Student: The target is the enamine deaminase RidA from the Bacteroidota/Chlorobiota group: MRIIQTENMLAPNGHYSQCIEHNGILYLSGQLPIDPQTKTIPRTISEQTILVLKNIASILHEAGSDKNNVLQGRIYIPSIKLWDEVNTVYSKFFGTHQPVRCIIPTNELHYGALIEIEVTAILKP

The starting nanobody, numbered sequentially along its chain, is: QLQLVESGGGLVQAGGSMRLSCAASRNIDAYEVGWHRQAPGKQRELVAKIDFVPPYYADSVKGRFTISRDNTKNTVYLQMNSLKVEDTAVYYCAAILFAGSKIYWGQGTQVTVSS

Computed backbone of the complex, before any changes:
């Protein structure tokens, strides 16, 4: 088991790891749409989805993976009404790659976020 | 370390077209890639940038320039149409890892637009 913490992302502020690798599988903690440089959250759901996916892509890259090696995505949104806008960005991000996926309507997310995404991936072959 | 090599610059007549290429030494799908330019005696300015969302363009080039990327070739292109003398500059490719703070620069390629 290998604990991965990328320097370019916010350090965990709580009892969790950013990423754990075990047997070539990457377990990422859920990512919120927080800009790691400015520590701010964009206003719109589309901007938030873009930022979450950029944060995920950066962690995957530093861990020795990429978006094409994502196995599973879990998408947490406080209202299912947001899904169409989320899906527009999400599908452009993955392109022809189609990870298994679950959409989970929730109550409030931390910091008033409109989206959180959790992925499981593999290391690049 | 990521290396960027620009190509495609040169001399072109006003109203003409030119395509710049930026070849990366490794996969760039987690990078925001952009073109900057520096005219003589001026500060370097962002011209266009691309990731996985619609590209950004500076107002001075909107409708004339198009940025695109081919991740299979680790290459980003800048198609420049309807060139003006004021587009004369050294054009630099730049890349930054999503959420990163380090900027990787190419060596630059000269674009000269003659009247």
């Amino acid at each position: 088991m290998r604990i991965i913490q990328t320097e370019n992302m916010l350090a965990p502020n709580g009892h969790y790891s950013q990423c754990i690798e075990h047997n070539g599988i990457l377990y990422l903690s859920g990512q919120l749409p927080i800009d790691p440089q400015t520590k701010t959250i964009p206003r719109t759901i589309s901007e938030q989805t873009i930022l979450v996916l950029k944060n995920i892509a950066s962690i995957l890259h530093e861990a020795g993976s990429d978006k094409n090696n994502v196995l599973q995505g879990r998408i947490y949104i406080p209202s299912i009404k947001l899904w169409d806008e989320v899906n527009t960005v999400y599908s452009k991000f993955f392109g022809t790659h189609q990870p298994v996926r679950c959409i989970i309507p929730t109550n409030e997310l931390h910091y008033g976020a409109l989206i959180e995404i959790e992925v499981t991936a593999i290391l690049k072959p | 370390q990521l290396q960027l090599v620009e190509s495609g610059g040169g001399l072109v007549q006003a109203g003409g077209s030119m395509r710049l290429s930026c070849a990366a030494s490794r996969n760039i799908d987690a990078y925001e890639v952009g073109w900057h330019r520096q005219a003589p005696g001026k500060q370097r300015e962002l011209v266009a940038k691309i990731d996985f969302v619609p590209p950004y363009y500076a107002d001075s080039v909107k409708g004339r320039f198009t940025i695109s990327r081919d991740n299979t070739k680790n290459t980003v292109y800048l198609q420049m149409n309807s060139l003006k003398v004021e587009d004369t500059a050294v054009y630099y490719c730049a890349a930054i890892l999503f959420a990163g703070s380090k900027i990787y620069w190419g060596q630059g390629t000269q674009v000269t637009v003659s009247s």

Tutor: All structures and binding effects here come from computational prediction, not laboratory measurement.

Student: What do V53F, Y56D, L97R and I103P do in the first round?

Tutor: Predicted affinity is far lower than for the start, our baseline. There, binder Val53 rests on target Ile50, and binder Leu97 on target His61 and Glu62, while the other two positions lack steady contacts. The variant cannot be placed reliably, so its new contacts are unknown.

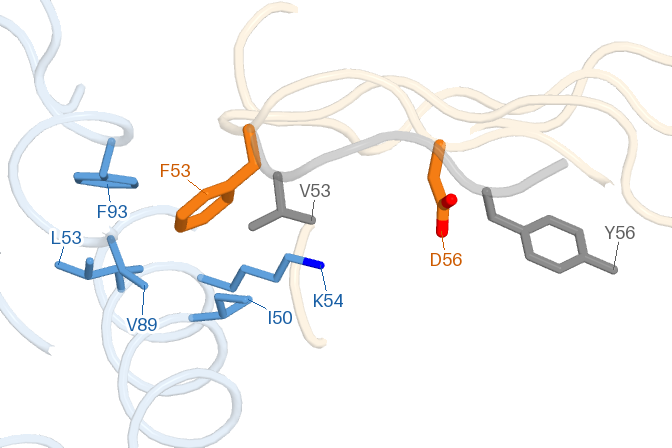
V53F and Y56D with target Ile50 and Lys54, showing old side chains in gray, new ones in orange and target residues in blue. Only one of the repeated predictions is pictured each time, with dashes for its possible hydrogen bonds; the text counts only contacts that most of the models share.

Student: How about N27Y, A30T and A99S?

Tutor: They score below the baseline. Binder Asn27 grazes target His61, binder Ala30 sits against target Ala57 and His61, and binder Ala99 has a backbone hydrogen bond to target Gln37. All three side chains grow, but the resulting pose is too uncertain to identify a cause.

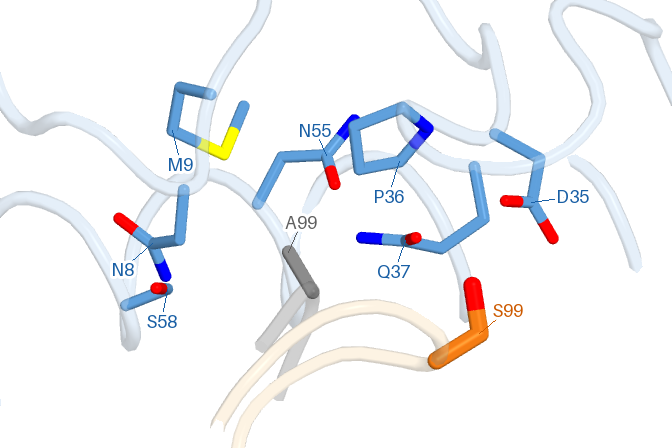
A99S overlaid on the baseline pose, with target Pro36, Gln37 and Asn55.

Student: And D29I, Y31T, F98Y and G100Q?

Tutor: These are expected to hurt greatly, and no dependable pose emerges. Replacing binder Asp29 removes a like charge near target Asp66. However, binder Tyr31, which hydrogen-bonds to target His61, is lost, and binder Phe98 gains a hydroxyl that may fit poorly against target Lys54 and Ala57.

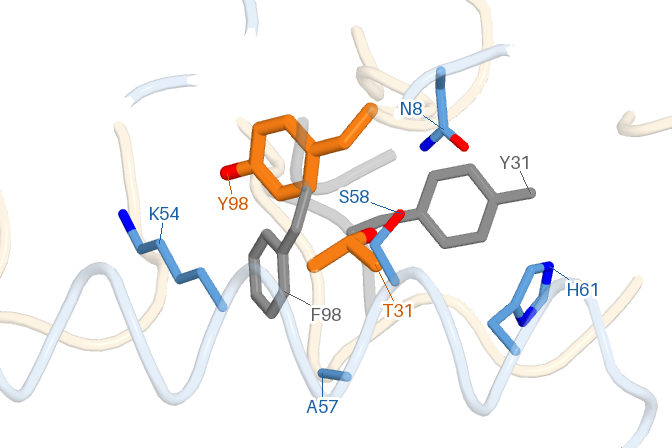
F98Y and Y31T overlaid on the baseline pose, with target Lys54, Ala57 and His61.

Student: What comes of E32D, F52L and L97W?

Tutor: Much lower predicted affinity. Binder Phe52, in CDR2, lies against target Ile50, Leu53, Lys54 and Phe93. Leucine may fill that largely hydrophobic patch less well, though an unresolved pose and two accompanying edits leave this tentative.

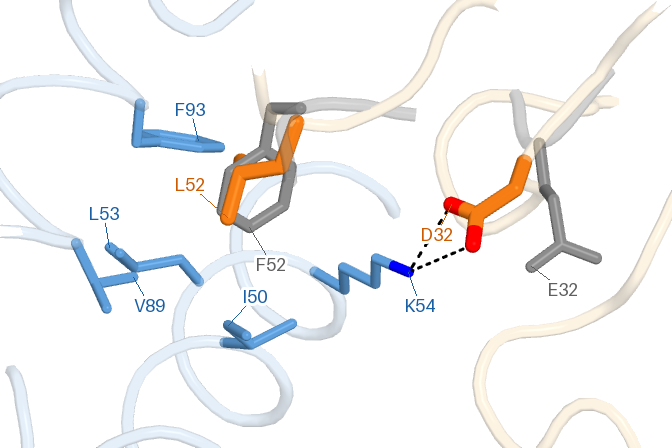
F52L and E32D with target Ile50, Lys54 and Phe93.

Student: What about V53I, L97K, A99G and S101K?

Tutor: This round scores about level, so the baseline stays. Binder Ile53 still packs against target Ile50, and binder Lys97 trades leucine's packing for a salt bridge to target Glu62. Binder Gly99 loses the backbone hydrogen bond to target Gln37, which binder Lys101 only brushes. Gains and losses may cancel.

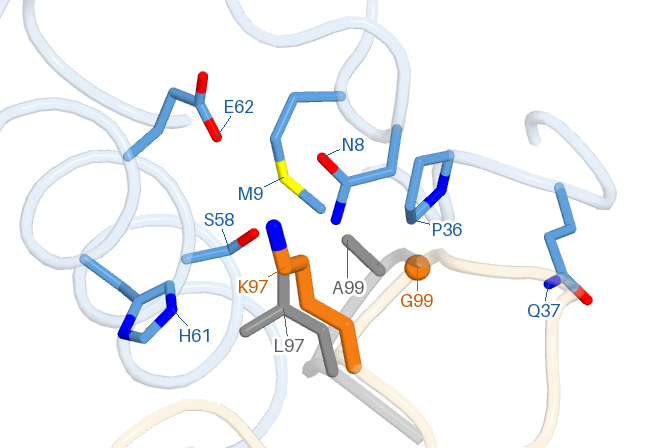
A99G and L97K with target Gln37, His61 and Glu62.

Student: How do N27H, Y31E, L97I and F98M fare?

Tutor: They score far below the baseline, with no trustworthy placement. The binder gives up the Tyr31 ring against target His61 and the Phe98 ring against target Lys54 and Ala57. Flexible replacements may cover this helical surface less well.

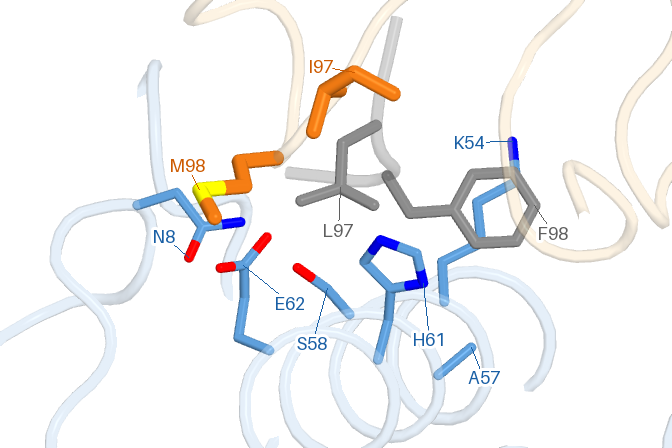
F98M and L97I overlaid on the baseline pose, with target Lys54, Ala57 and His61.

Student: And A30N, V53M, F98E and G100L?

Tutor: Predicted affinity is much lower. The new contacts are uncertain, but a charge replaces the binder's Phe98 ring, and larger side chains at binder Ala30 and Gly100 could crowd target His61 and Asn8, respectively.

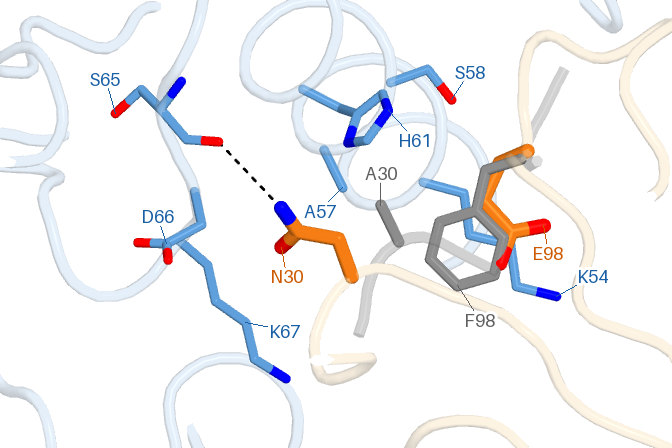
A30N and F98E with target Lys54, Ala57 and His61.

Student: What happens with Y56D, A99G and S101K?

Tutor: Predicted affinity is far higher, and all three enter the baseline. Binder Gly99 keeps the backbone hydrogen bond to target Gln37, and binder Lys101 now leans on that glutamine, which serine only skimmed. Binder position 56 has no steady contact either way. These modest changes hardly explain so large a gain, and each edit has already appeared in a set that brought no improvement, so none earns sole credit.

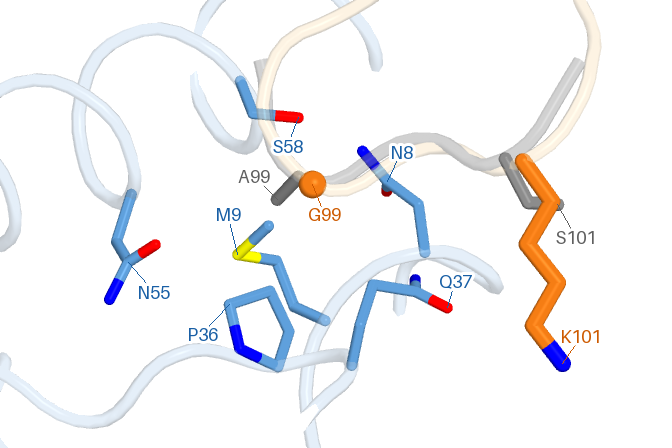
A99G and S101K with target Pro36, Gln37 and Asn55.

Student: From there, what do D51E, F52I, L97V and G100K do?

Tutor: They are expected to hurt badly, and the pose becomes uncertain. Binder Asp51 forms a salt bridge with target Lys54; glutamate keeps the charge but may reach too far. Next door, the binder also loses the Phe52 ring from target Ile50 and Phe93.

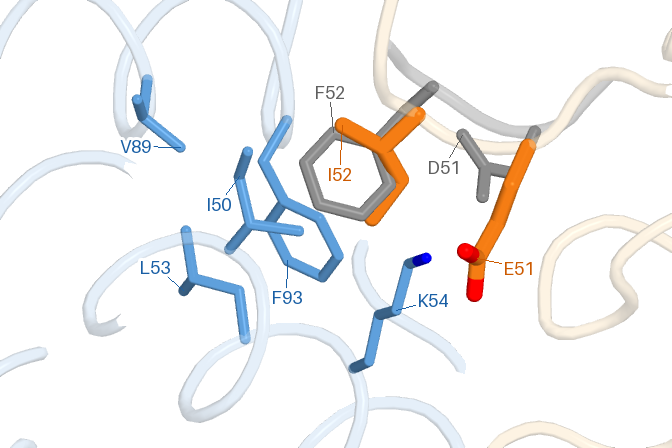
F52I and D51E overlaid on the baseline pose, with target Ile50, Lys54 and Phe93.

Student: How about D29E, F52P and G99Q?

Tutor: That set scores far below the baseline, without a credible pose. Binder Asp29, now against target Lys67, lengthens, and binder Gly99 gains bulk beside target Gln37. Proline removes the binder's Phe52 ring and may also distort CDR2.

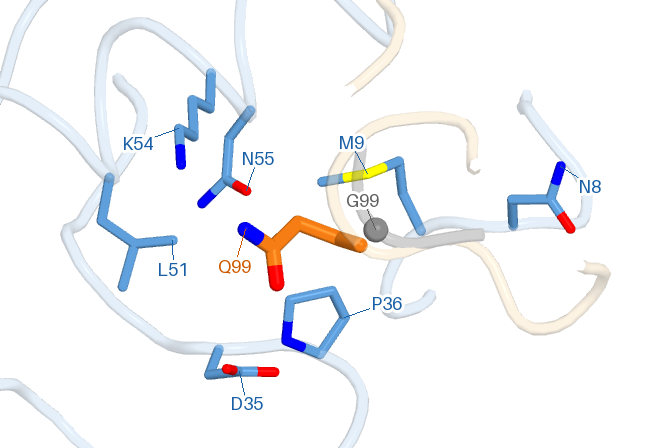
G99Q with target Pro36, Leu51 and Asn55.

Student: And D29W, V53L, G99S and K101S?

Tutor: Together they are expected to help, and they form the new baseline. Where aspartate packed only against target Lys67, binder Trp29 spreads across target Ala57, Leu60, His61, Asp66 and Lys67. It hydrogen-bonds to that histidine, while binder Tyr31 stops doing so.

Binder Ser99 retains the backbone bond to target Gln37, adding packing against target Pro36 and a hydrogen bond to target Asn55. Binder Leu53 and Ser101 preserve contact with target Ile50 and Gln37, respectively. Elsewhere, binder Phe52 reaches target Val89, and binder Leu97 reaches target Ser58. The broad indole and small hydroxyl plausibly both contribute, but neither is isolated.

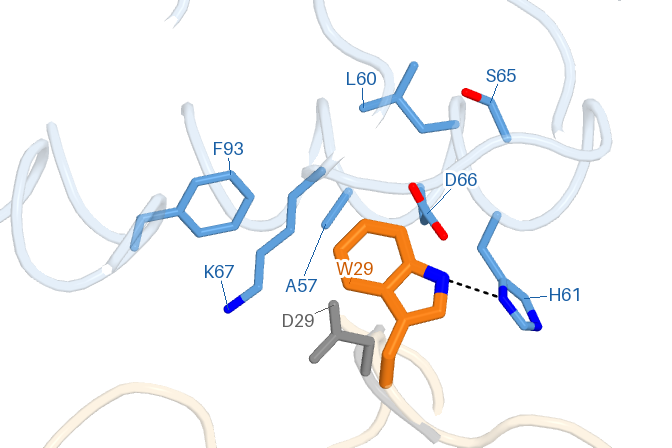
D29W with target Ala57, Leu60, His61, Asp66 and Lys67.

Student: What follows from W29Y, D51Y, L53Y and F98E?

Tutor: Far lower predicted affinity, with no clear placement. The binder loses the Asp51 charge that pairs with target Lys54 and the Phe98 ring beside it. Tyrosine may also cover less of the target than binder Trp29 does.

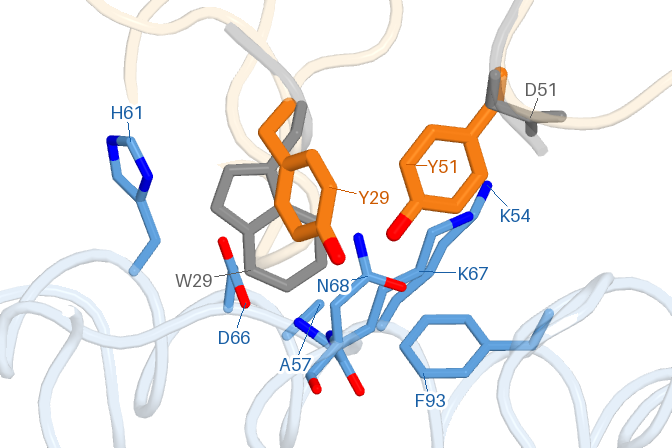
W29Y and D51Y overlaid on the baseline pose, with target Lys54, His61 and Lys67.

Student: What about W29N, F52Q and G100N?

Tutor: The variant scores far below the baseline. Binder Trp29 and Phe52 cover broad patches around target His61 and Phe93, respectively. Smaller polar amides probably cannot replace that packing, although their own contacts remain unresolved.

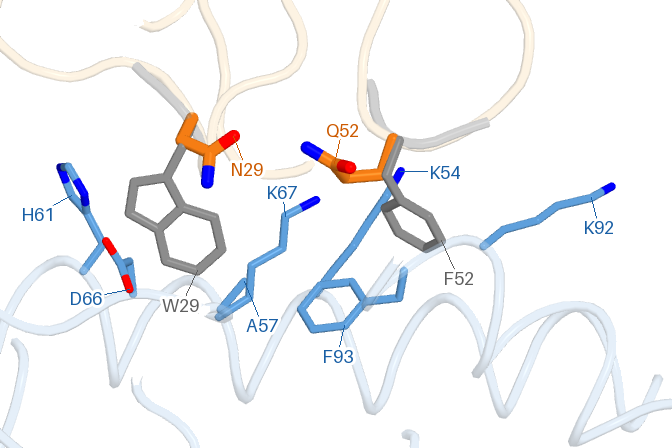
W29N and F52Q overlaid on the baseline pose, with target His61, Lys92 and Phe93.

Student: How does the round with N27T, L53A and G100N go?

Tutor: Predicted affinity is much lower. Binder position 27 stays peripheral, while binder Ala53 loses leucine's contact with target Ile50. Binder Asn100 packs against and hydrogen-bonds to target Asn8, which glycine merely grazed, yet binder Arg26 and Trp29 both lose hydrogen bonds to target His61. The losses apparently outweigh the new bond.

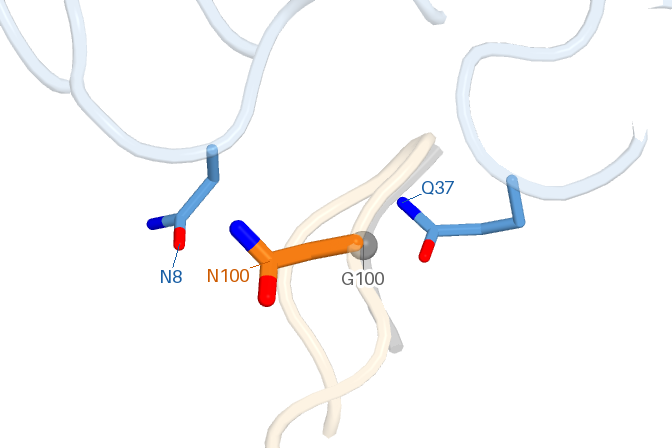
G100N with target Asn8 and Gln37.

Student: And F52W, S99T and G100Y?

Tutor: These are expected to hurt severely. Each adds bulk to the binder: at Phe52 against target Val89 and Phe93, at Ser99 beside target Pro36 and Asn55, and at Gly100 near target Asn8. Crowding is plausible, but there is no reliable pose to confirm it.

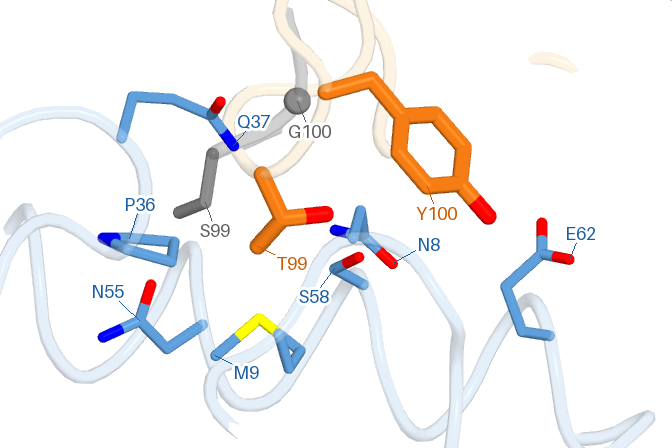
S99T and G100Y overlaid on the baseline pose, with target Asn8, Pro36 and Asn55.

Student: What do Y31F, D51T, S99D and S101T do?

Tutor: They score far below the baseline and leave the pose in doubt. Threonine cannot reproduce binder Asp51's salt bridge to target Lys54, and a charge replacing binder Ser99 may sit poorly against target Pro36. The two milder edits cannot be judged separately.

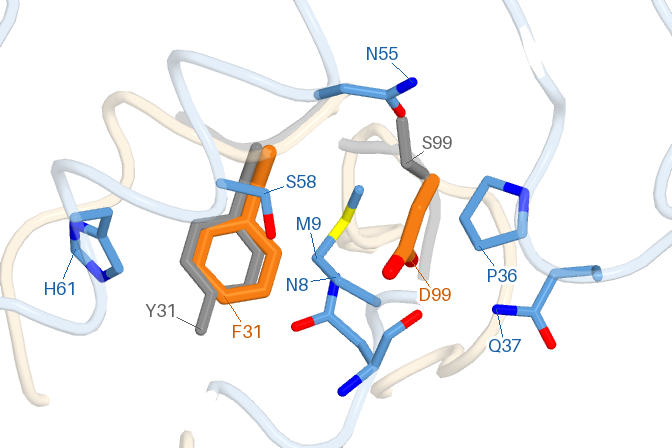
S99D and Y31F overlaid on the baseline pose, with target Pro36, Asn55 and His61.

Student: Which design ranks highest overall?

Tutor: The baseline from round eleven, with far higher predicted affinity than the start and a confidently modelled interface. Relative to the start, it carries D29W, V53L, Y56D and A99S: QLQLVESGGGLVQAGGSMRLSCAASRNIWAYEVGWHRQAPGKQRELVAKIDFLPPDYADSVKGRFTISRDNTKNTVYLQMNSLKVEDTAVYYCAAILFSGSKIYWGQGTQVTVSS

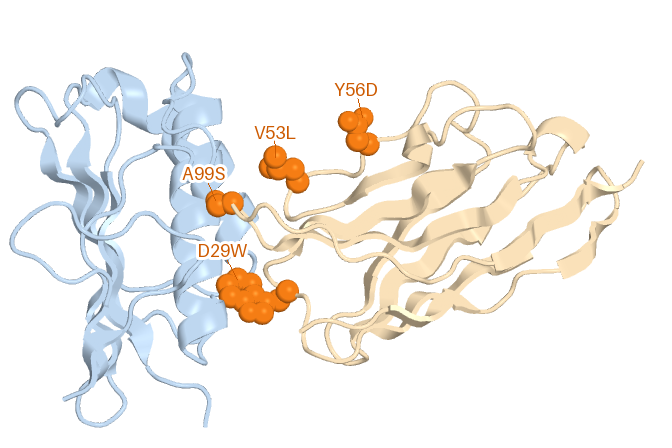
The whole final complex, with the target pale blue, the binder pale orange and side chains that differ from the start as orange spheres.

Student: So what does this target want from a binder?

Tutor: The predictions favor aromatic and hydrophobic coverage of its helices. That means binder Trp29 around target Leu60 and His61, binder Phe52 against target Ile50, Val89 and Phe93, and binder Phe98 on target Lys54 and Ala57. An aliphatic side chain such as binder Leu53 should reach target Ile50, while binder Arg26, Ala30, Tyr31 and Leu97 surround target His61.

They also favor binder Asp51 paired with target Lys54, and a small residue at binder position 99, where serine links target Gln37 and Asn55.

Because the edits come in groups, individual preferences remain inferences. Still, the predictions argue against replacing the binder's interface rings, altering its Asp51, trimming its position 53 to alanine, or adding bulk at its Ser99 and Gly100.